Nanobody design against a YbaK/aminoacyl-tRNA synthetase-associated domain protein

The target is a YbaK/aminoacyl-tRNA synthetase-associated domain-containing protein from Bacillota.

Target sequence: MNEFEQKLKAFMREKGIVGQHLIFSECCHSVEEAAQAAGTSPENIVKNICLVGDGRFIVAVLKGEDRVDRSAVKNILHLKKVRIASPDEILEYSGYPCGGVPSFGFEATFLVDSRVMEKDIVYSGGGSENSLMIISPEEIIKANGGLVADIRK

Starting nanobody, numbered sequentially along the chain: DVQLVESGGGLVHPGGSLRLSCAASGRSFSLYDMGWFRQAPGKDREFVAAINRRGTSTYYADSVQGRFTISRDNDKNSVYLQMNSLKPEDTAVYYCAAGVYGSFTFLEDEVAYWGRGTQVTVSS

Co-folded model of the target and the binder:
């Protein structure tokens, strides 16, 4: 377990967040590959899209099959502009490398798409490119304080 | 920030080949997943191919699988698209794209930077 995965586990222990780490020997390169490696349906995979707008760091939590609606994010948060965060910004603001960003464990404005809340269990980022976090959407909200909204196209 | 400039487009006969290049400038090229999209006249821009930032995994649209090969050279800050067995339906403007979300999807809405595009025309 590398330092990022350990950091996420430590946050969960400190805050009483219930979830299970899955660690893989190889990186997962698609929703389909992640689902296959984890032994679950692709519809259970969640992605964490990092955005920057008006000096704010924003994370949009969506089902992997859905597309982020950046205009919806902009309108919900009353931003002038919103863009995809760069890898340097992701590491700096989240403390996790891009490709491994979890749905919680750092300061950000979190938006959670309403379709995510329909699932009993989801598979989100686990802190590294080789890990996932098995967790309920309710635990995600407990951990990140996110606003549930329609942020998908 | 990354700036992307495509080259290598042109006119080719059906069955011919072209190699597109995309030169990237700016910071941290090796941290981006790279891809190619294309847009034919009157159609939506569509995904063509992608390669992760390490160059270890590639993905292709079904329509180009087996004919196109994406590659990258992080030392030269470049990404390439080798296009073989070209068909008239491959005619489009081809755009280089840089993204930060490679392990799950490489979707148009998740592209951080776009190139200006290069025209490819496959015609008799």
């Amino acid at each position: 377990m590398n330092e990022f995965e350990q950091k996420l586990k430590a946050f969960m222990r400190e805050k009483g967040i219930v979830g299970q780490h899955l660690i893989f020997s190889e990186c997962c390169h698609s929703v389909e590959e992640a689902a296959q490696a984890a032994g679950t349906s692709p519809e259970n995979i969640v992605k964490n899209i990092c955005l920057v707008g008006d000096g704010r760091f924003i994370v949009a939590v969506l089902k992997g099959e859905d597309r982020v609606d950046r205009s919806a994010v902009k309108n919900i948060l009353h931003l002038k502009k919103v863009r995809i965060a760069s890898p340097d910004e992701i590491l700096e603001y989240s403390g996790y490398p891009c490709g491994g960003v979890p749905s919680f464990g750092f300061e950000a404005t979190f938006l959670v798409d309403s379709r995510v809340m329909e699932k009993d269990i989801v598979y989100s980022g686990g802190g590294s490119e080789n890990s996932l976090m098995i967790i309920s959407p309710e635990e995600i909200i407990k951990a990140n304080g996110g606003l549930v909204a329609d942020i998908r196209k | 920030d990354v700036q992307l400039v495509e080259s290598g487009g042109g006119l080719v006969h059906p069955g011919g080949s072209l190699r597109l290049s995309c030169a990237a400038s700016g910071r941290s090229f090796s941290l981006y997943d790279m891809g190619w999209f294309r847009q034919a006249p009157g159609k939506d821009r569509e995904f063509v191919a992608a390669i992760n930032r390490r160059g270890t995994s590639t993905y292709y649209a079904d329509s180009v699988q087996g004919r196109f090969t994406i590659s990258r050279d992080n030392d030269k800050n470049s990404v390439y698209l080798q296009m073989n067995s070209l068909k008239p339906e491959d005619t489009a403007v081809y755009y280089c794209a840089a993204g930060v979300y490679g392990s799950f999807t490489f979707l148009e809405d998740e592209v951080a930077y776009w190139g200006r595009g290069t025209q490819v025309t496959v015609s008799s």

All structures here, and all verdicts on whether binding rises, falls or holds, are computed rather than measured.

The first mutant is p.Ser28Lys/p.Leu31Glu, in the nanobody's CDR1. Neither original residue has assignable contacts, because the starting design has no reliable placement on the target. The pair is predicted to be neutral. Placement stays uncertain, and the start remains the working design.

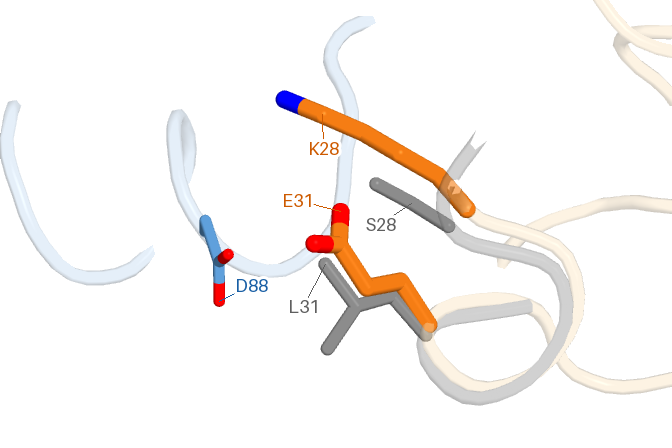
p.Ser28Lys/p.Leu31Glu near target Asp88, old binder overlaid on the new pose, with old side chains gray, new ones orange and target residues blue. Dashes in these pictures mark polar contacts in a single prediction; the discussion ignores those that don't recur across predictions.

Next, p.Ser28Asn changes the same unplaced serine alone. Computed binding goes up, and this becomes the working design. Asn28 hydrogen-bonds to target Asp88; its amide reaches farther than a serine hydroxyl, which may help settle CDR1.

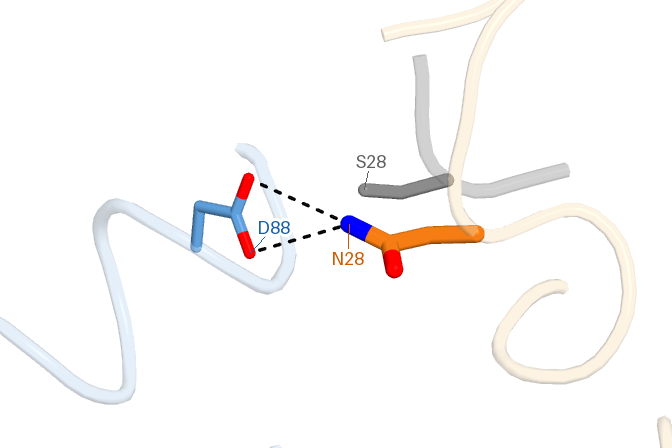
p.Ser28Asn beside target Asp88.

In p.Arg54Tyr/p.Asp109Glu, the outgoing CDR2 arginine lies against target His29 and pairs with Glu129. The CDR3 aspartate forms a salt bridge with target Lys153 and a backbone hydrogen bond to Arg70. Predicted affinity rises sharply, and both swaps are kept. Tyr54 still rests on His29 and now hydrogen-bonds to Glu129, while Glu109 packs against and pairs with both Arg67 and Lys153. Glutamate's extra reach plausibly helps, though the credit cannot be divided between the swaps.

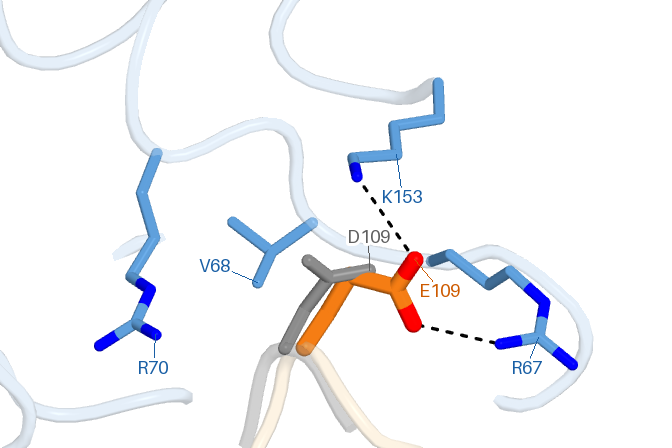
p.Asp109Glu with target Arg67, Val68, Arg70 and Lys153.

The swap p.Glu110Asp shortens a CDR3 residue that packs against target Ile49 and Lys47 and forms a salt bridge with the lysine. It is predicted to be strongly deleterious and is discarded. No dependable pose remains. Since the charge is unchanged, length probably matters for reaching Lys47 while covering Ile49.

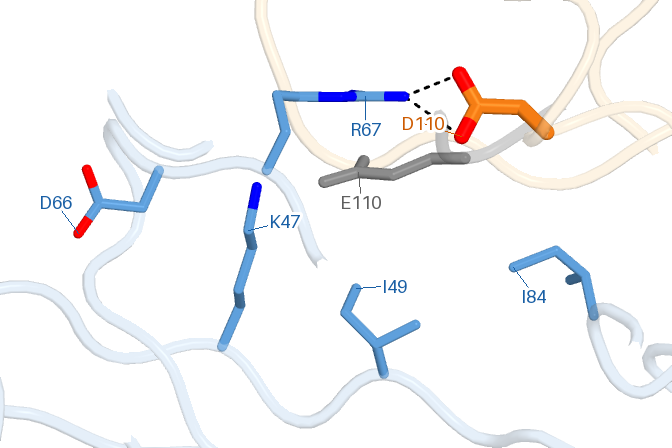
p.Glu110Asp with target Lys47, Ile49, Asp66, Arg67 and Ile84.

The mutant p.Leu31Ile/p.Val100Ile alters CDR1 and CDR3 residues that both rest on target Pro87. It comes out far behind in the prediction and is dropped. The model cannot place it with confidence. Altered branching at 31 or added bulk at 100 may spoil the fit around the proline.

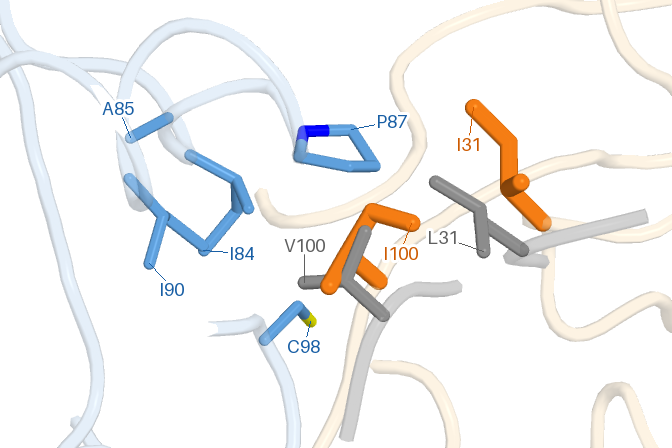
p.Leu31Ile/p.Val100Ile with target Ile84, Ala85, Pro87, Ile90 and Cys98.

With p.Phe104Asp, CDR3 gives up a phenylalanine that packs against target Glu32 and Pro42 and makes a backbone hydrogen bond to Glu32. Computed binding goes down steeply, so the working design stands. The pose becomes uncertain. Lost ring packing and a negative charge near Glu32 are plausible costs in this sequence context.

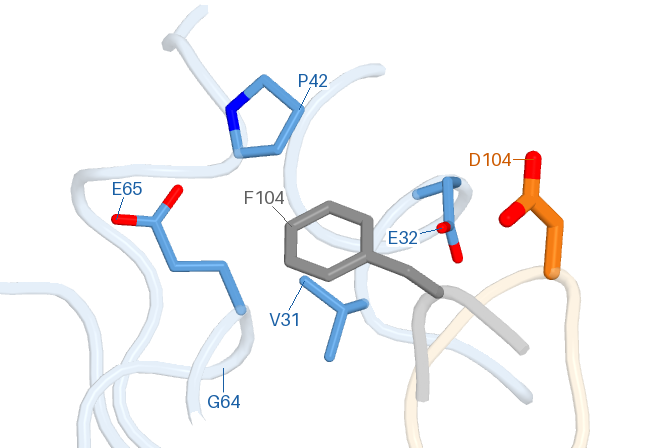
p.Phe104Asp overlaid on the earlier pose, with target Val31, Glu32, Pro42, Gly64 and Glu65.

Both swaps in p.Ser103Ile/p.Glu109Gln fall in CDR3. Ser103 grazes target Ser30, Val31, Glu32, Lys47 and Gly64, and Glu109 bridges Arg67 and Lys153. The mutant is predicted to bind much worse and is set aside. It has no clear docking position. Glutamine cannot form salt bridges, and isoleucine may crowd the serine's space; either could be responsible.

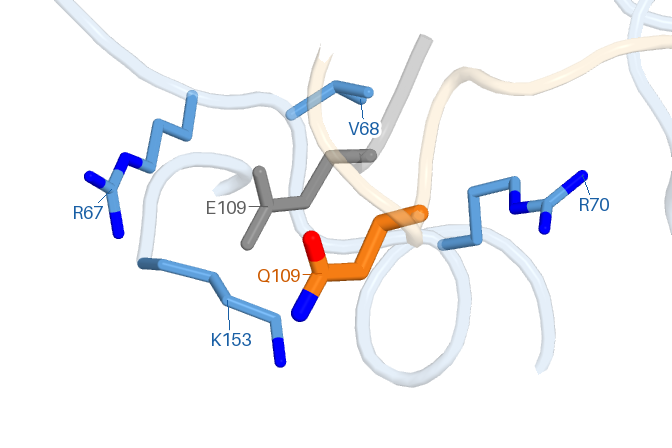
p.Glu109Gln with target Arg67, Val68, Arg70 and Lys153.

The pair p.Tyr32Ser/p.Tyr59Thr removes a CDR1 ring that sits on target Pro87 and a CDR2 ring that only brushes target Ser30 and Glu33. Predicted affinity falls a long way, and neither swap is kept. The placement is no longer reliable. Aromatic rings pack well on proline, making Tyr32 the likelier loss, although it is not tested alone.

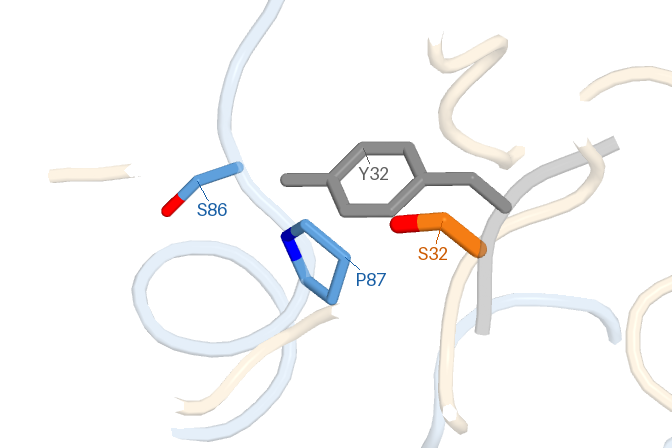
p.Tyr32Ser with target Ser86 and Pro87.

In CDR3, p.Gly99Ser/p.Phe104Asp replaces a glycine with no consistent target contact, along with the phenylalanine on target Glu32 and Pro42. The combination is predicted to be beneficial and becomes the working design. Asp104 hydrogen-bonds to target Ser30 and the Glu32 backbone, despite lying near that glutamate's like charge, and binder Val100 leaves Pro87. Ser99 has no consistent contact either, yet it is all that separates this mutant from p.Phe104Asp alone. It may favor a loop shape that lets the aspartate find its partners.

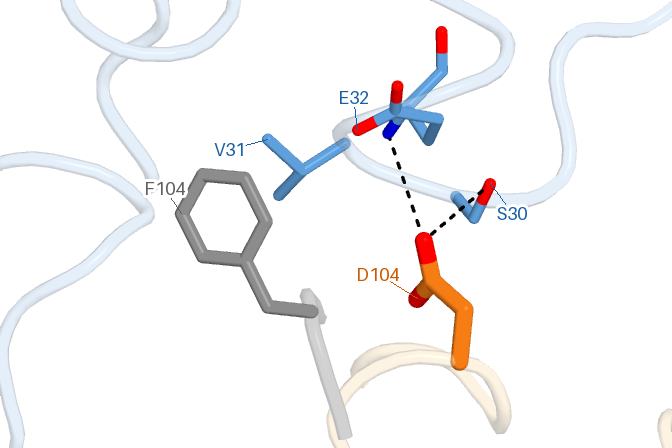
p.Phe104Asp with target Ser30, Val31 and Glu32, old binder overlaid on the new pose.

The CDR2 swap p.Arg53Lys changes a residue that forms a salt bridge with target Glu129. It comes out ahead in the prediction and is carried forward. Lysine keeps the bridge, while binder Asp33 gains a hydrogen bond to target His29 and Tyr54 stops packing on that histidine. The smaller charged group perhaps leaves room for this rearrangement.

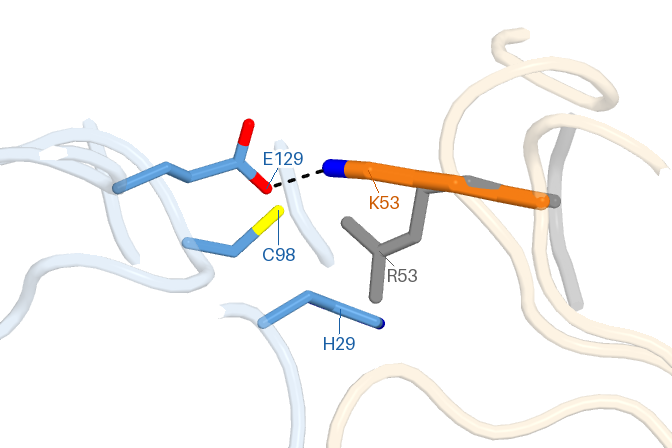
p.Arg53Lys with target His29, Cys98 and Glu129.

Next door, p.Tyr54Val replaces the tyrosine that hydrogen-bonds to target Glu129. This mutant is predicted to bind worse, so tyrosine stays. Valine packs on target His29 but cannot donate to Glu129. Binder Asp33 also loses its bond to His29, and binder Asp1 approaches the like charge of target Asp88. The new packing apparently does not repay the lost polar contacts.

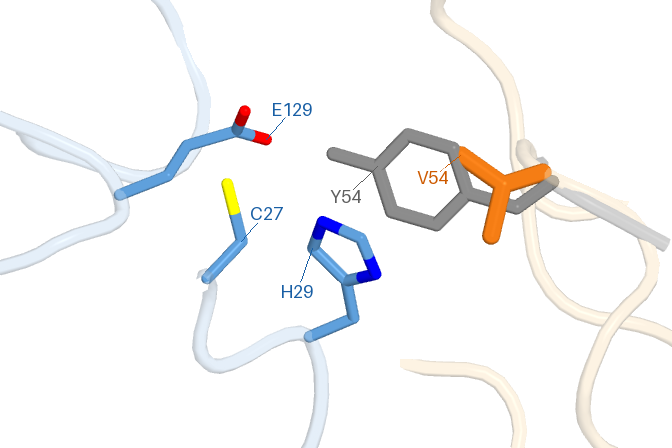
p.Tyr54Val with target Cys27, His29 and Glu129.

The mutant p.Tyr32Trp/p.Glu109Gln enlarges the ring on target Pro87 and neutralizes the partner of target Arg67 and Lys153. Computed binding drops sharply, and the working design is unchanged. No trustworthy pose emerges. This second setback involving Gln109 suggests that the charge matters, but tryptophan could also be too large.

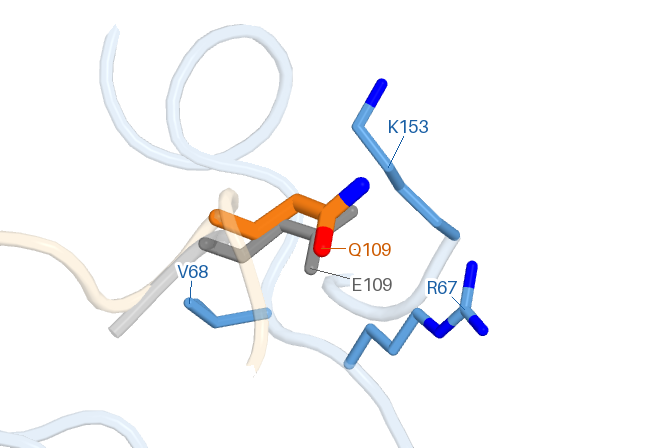
p.Glu109Gln with target Arg67, Val68 and Lys153.

In p.Lys53Arg/p.Leu107Gln, the lysine being replaced pairs with target Glu129, and the CDR3 leucine lies against target Arg67. Predicted affinity holds about level, and the swaps are not adopted. Arg53 keeps the salt bridge and adds packing and a hydrogen bond with target His29. Gln107 stays on Arg67 and hydrogen-bonds to target Lys47. Since lysine was favored at 53 earlier, the swaps may offset each other.

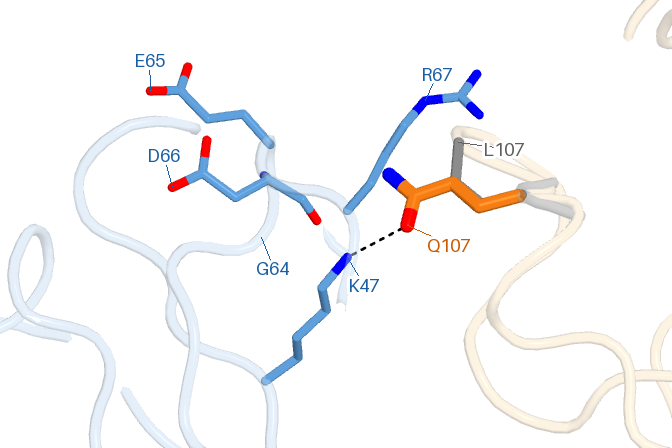
p.Leu107Gln with target Lys47, Gly64, Glu65, Asp66 and Arg67.

The pair p.Tyr32Arg/p.Ala112Met changes the tyrosine on target Pro87 and a CDR3 alanine that touches target Ile84. It is predicted to be highly deleterious and is left behind. The nanobody loses its defined placement. Arginine may be a poor substitute for the ring, or methionine may not fit beside Ile84.

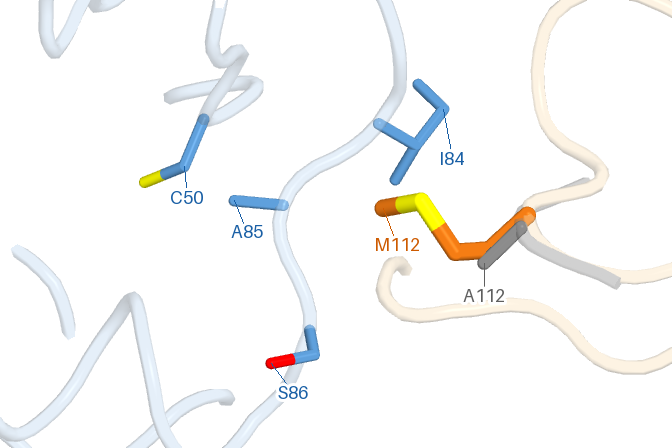
p.Ala112Met overlaid on the earlier pose, with target Cys50, Ile84, Ala85 and Ser86.

With p.Thr105Tyr/p.Glu109Asp, CDR3 loses a threonine that skims target Val31 and the glutamate that packs and pairs with target Arg67 and Lys153. Predicted affinity falls steeply, and the mutant is not kept. Tyr105 packs on Val31, binder Asp104 gains a hydrogen bond to that valine's backbone, and Asp109 retains the salt bridges but loses packing on Arg67. These contacts hardly explain so large a drop.

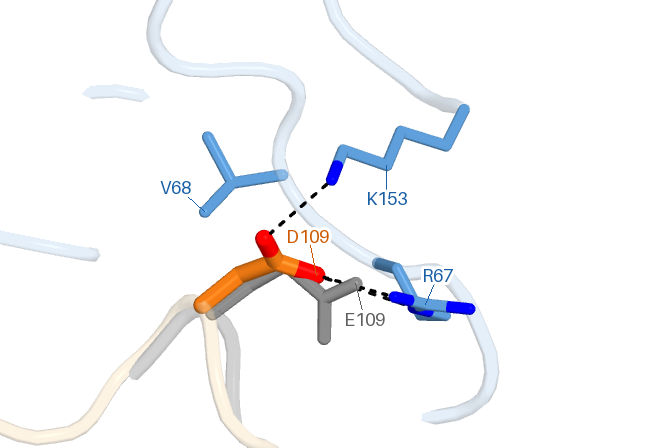
p.Glu109Asp with target Arg67, Val68 and Lys153.

The mutant p.Lys53Ala/p.Tyr101Ser trims the lysine paired with target Glu129 and a CDR3 tyrosine that packs on target Ile49 and hydrogen-bonds to the Cys50 backbone. It is predicted to bind far worse and is discarded. Its pose is unresolved, probably because the short replacements cannot supply those contacts, though their separate costs are unknown.

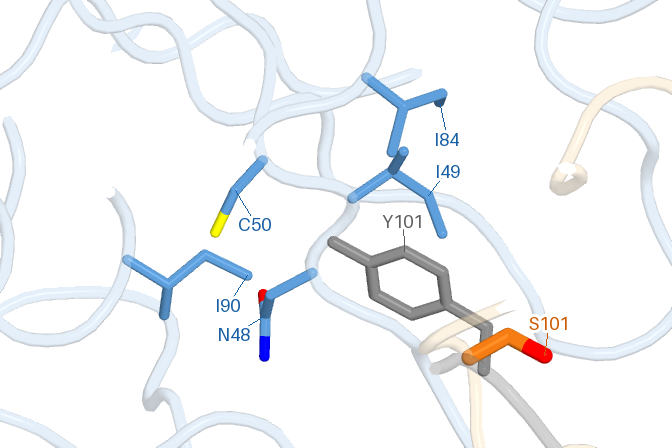
p.Tyr101Ser overlaid on the earlier pose, with target Asn48, Ile49, Cys50, Ile84 and Ile90.

The best design overall is p.Ser28Asn/p.Arg53Lys/p.Arg54Tyr/p.Gly99Ser/p.Phe104Asp/p.Asp109Glu. It is predicted to bind far better than the start, with a confidently modelled interface.

Final sequence: DVQLVESGGGLVHPGGSLRLSCAASGRNFSLYDMGWFRQAPGKDREFVAAINKYGTSTYYADSVQGRFTISRDNDKNSVYLQMNSLKPEDTAVYYCAASVYGSDTFLEEEVAYWGRGTQVTVSS

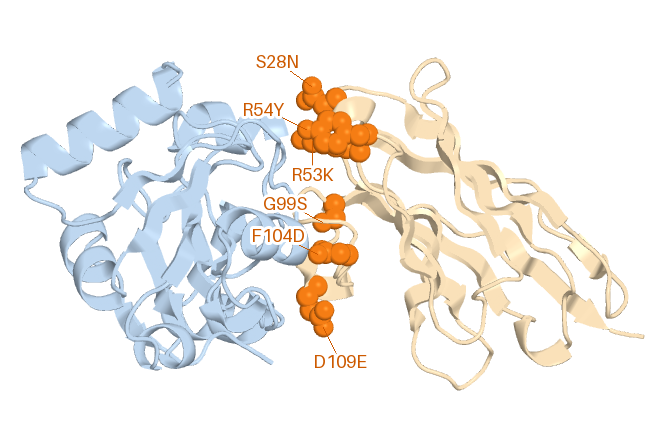
The final complex, with the target pale blue, the binder pale orange and side chains that differ from the start as orange spheres.

The predictions favor a binder that answers this target's charges with side chains of suitable reach. In CDR3, that means glutamate at 109 for target Arg67 and Lys153, and at 110 for target Lys47 and Ile49. In CDR2, Lys53 and the hydrogen-bond donor Tyr54 meet target Glu129. In CDR1, Arg27 and Asn28 engage target Asp88, and Asp33 bonds to target His29.

The modelled packing comes from binder Leu31 and Tyr32 on target Pro87, Val100 on Cys98, Tyr101 on Ile49, Leu107 on Arg67 and the small Ala112 on Ile84. Aspartate at binder position 104, facing target Ser30 and Glu32, is favored only in the company of Ser99.

The predictions argue most directly against shortening Glu110, putting valine at 54 or introducing Asp104 alone. On the weaker evidence of paired swaps, they also discourage neutralizing or shortening Glu109, replacing Tyr32 or Tyr101, removing the charge at 53, reshaping Leu31 or Val100, and adding bulk at 103, 105 or 112.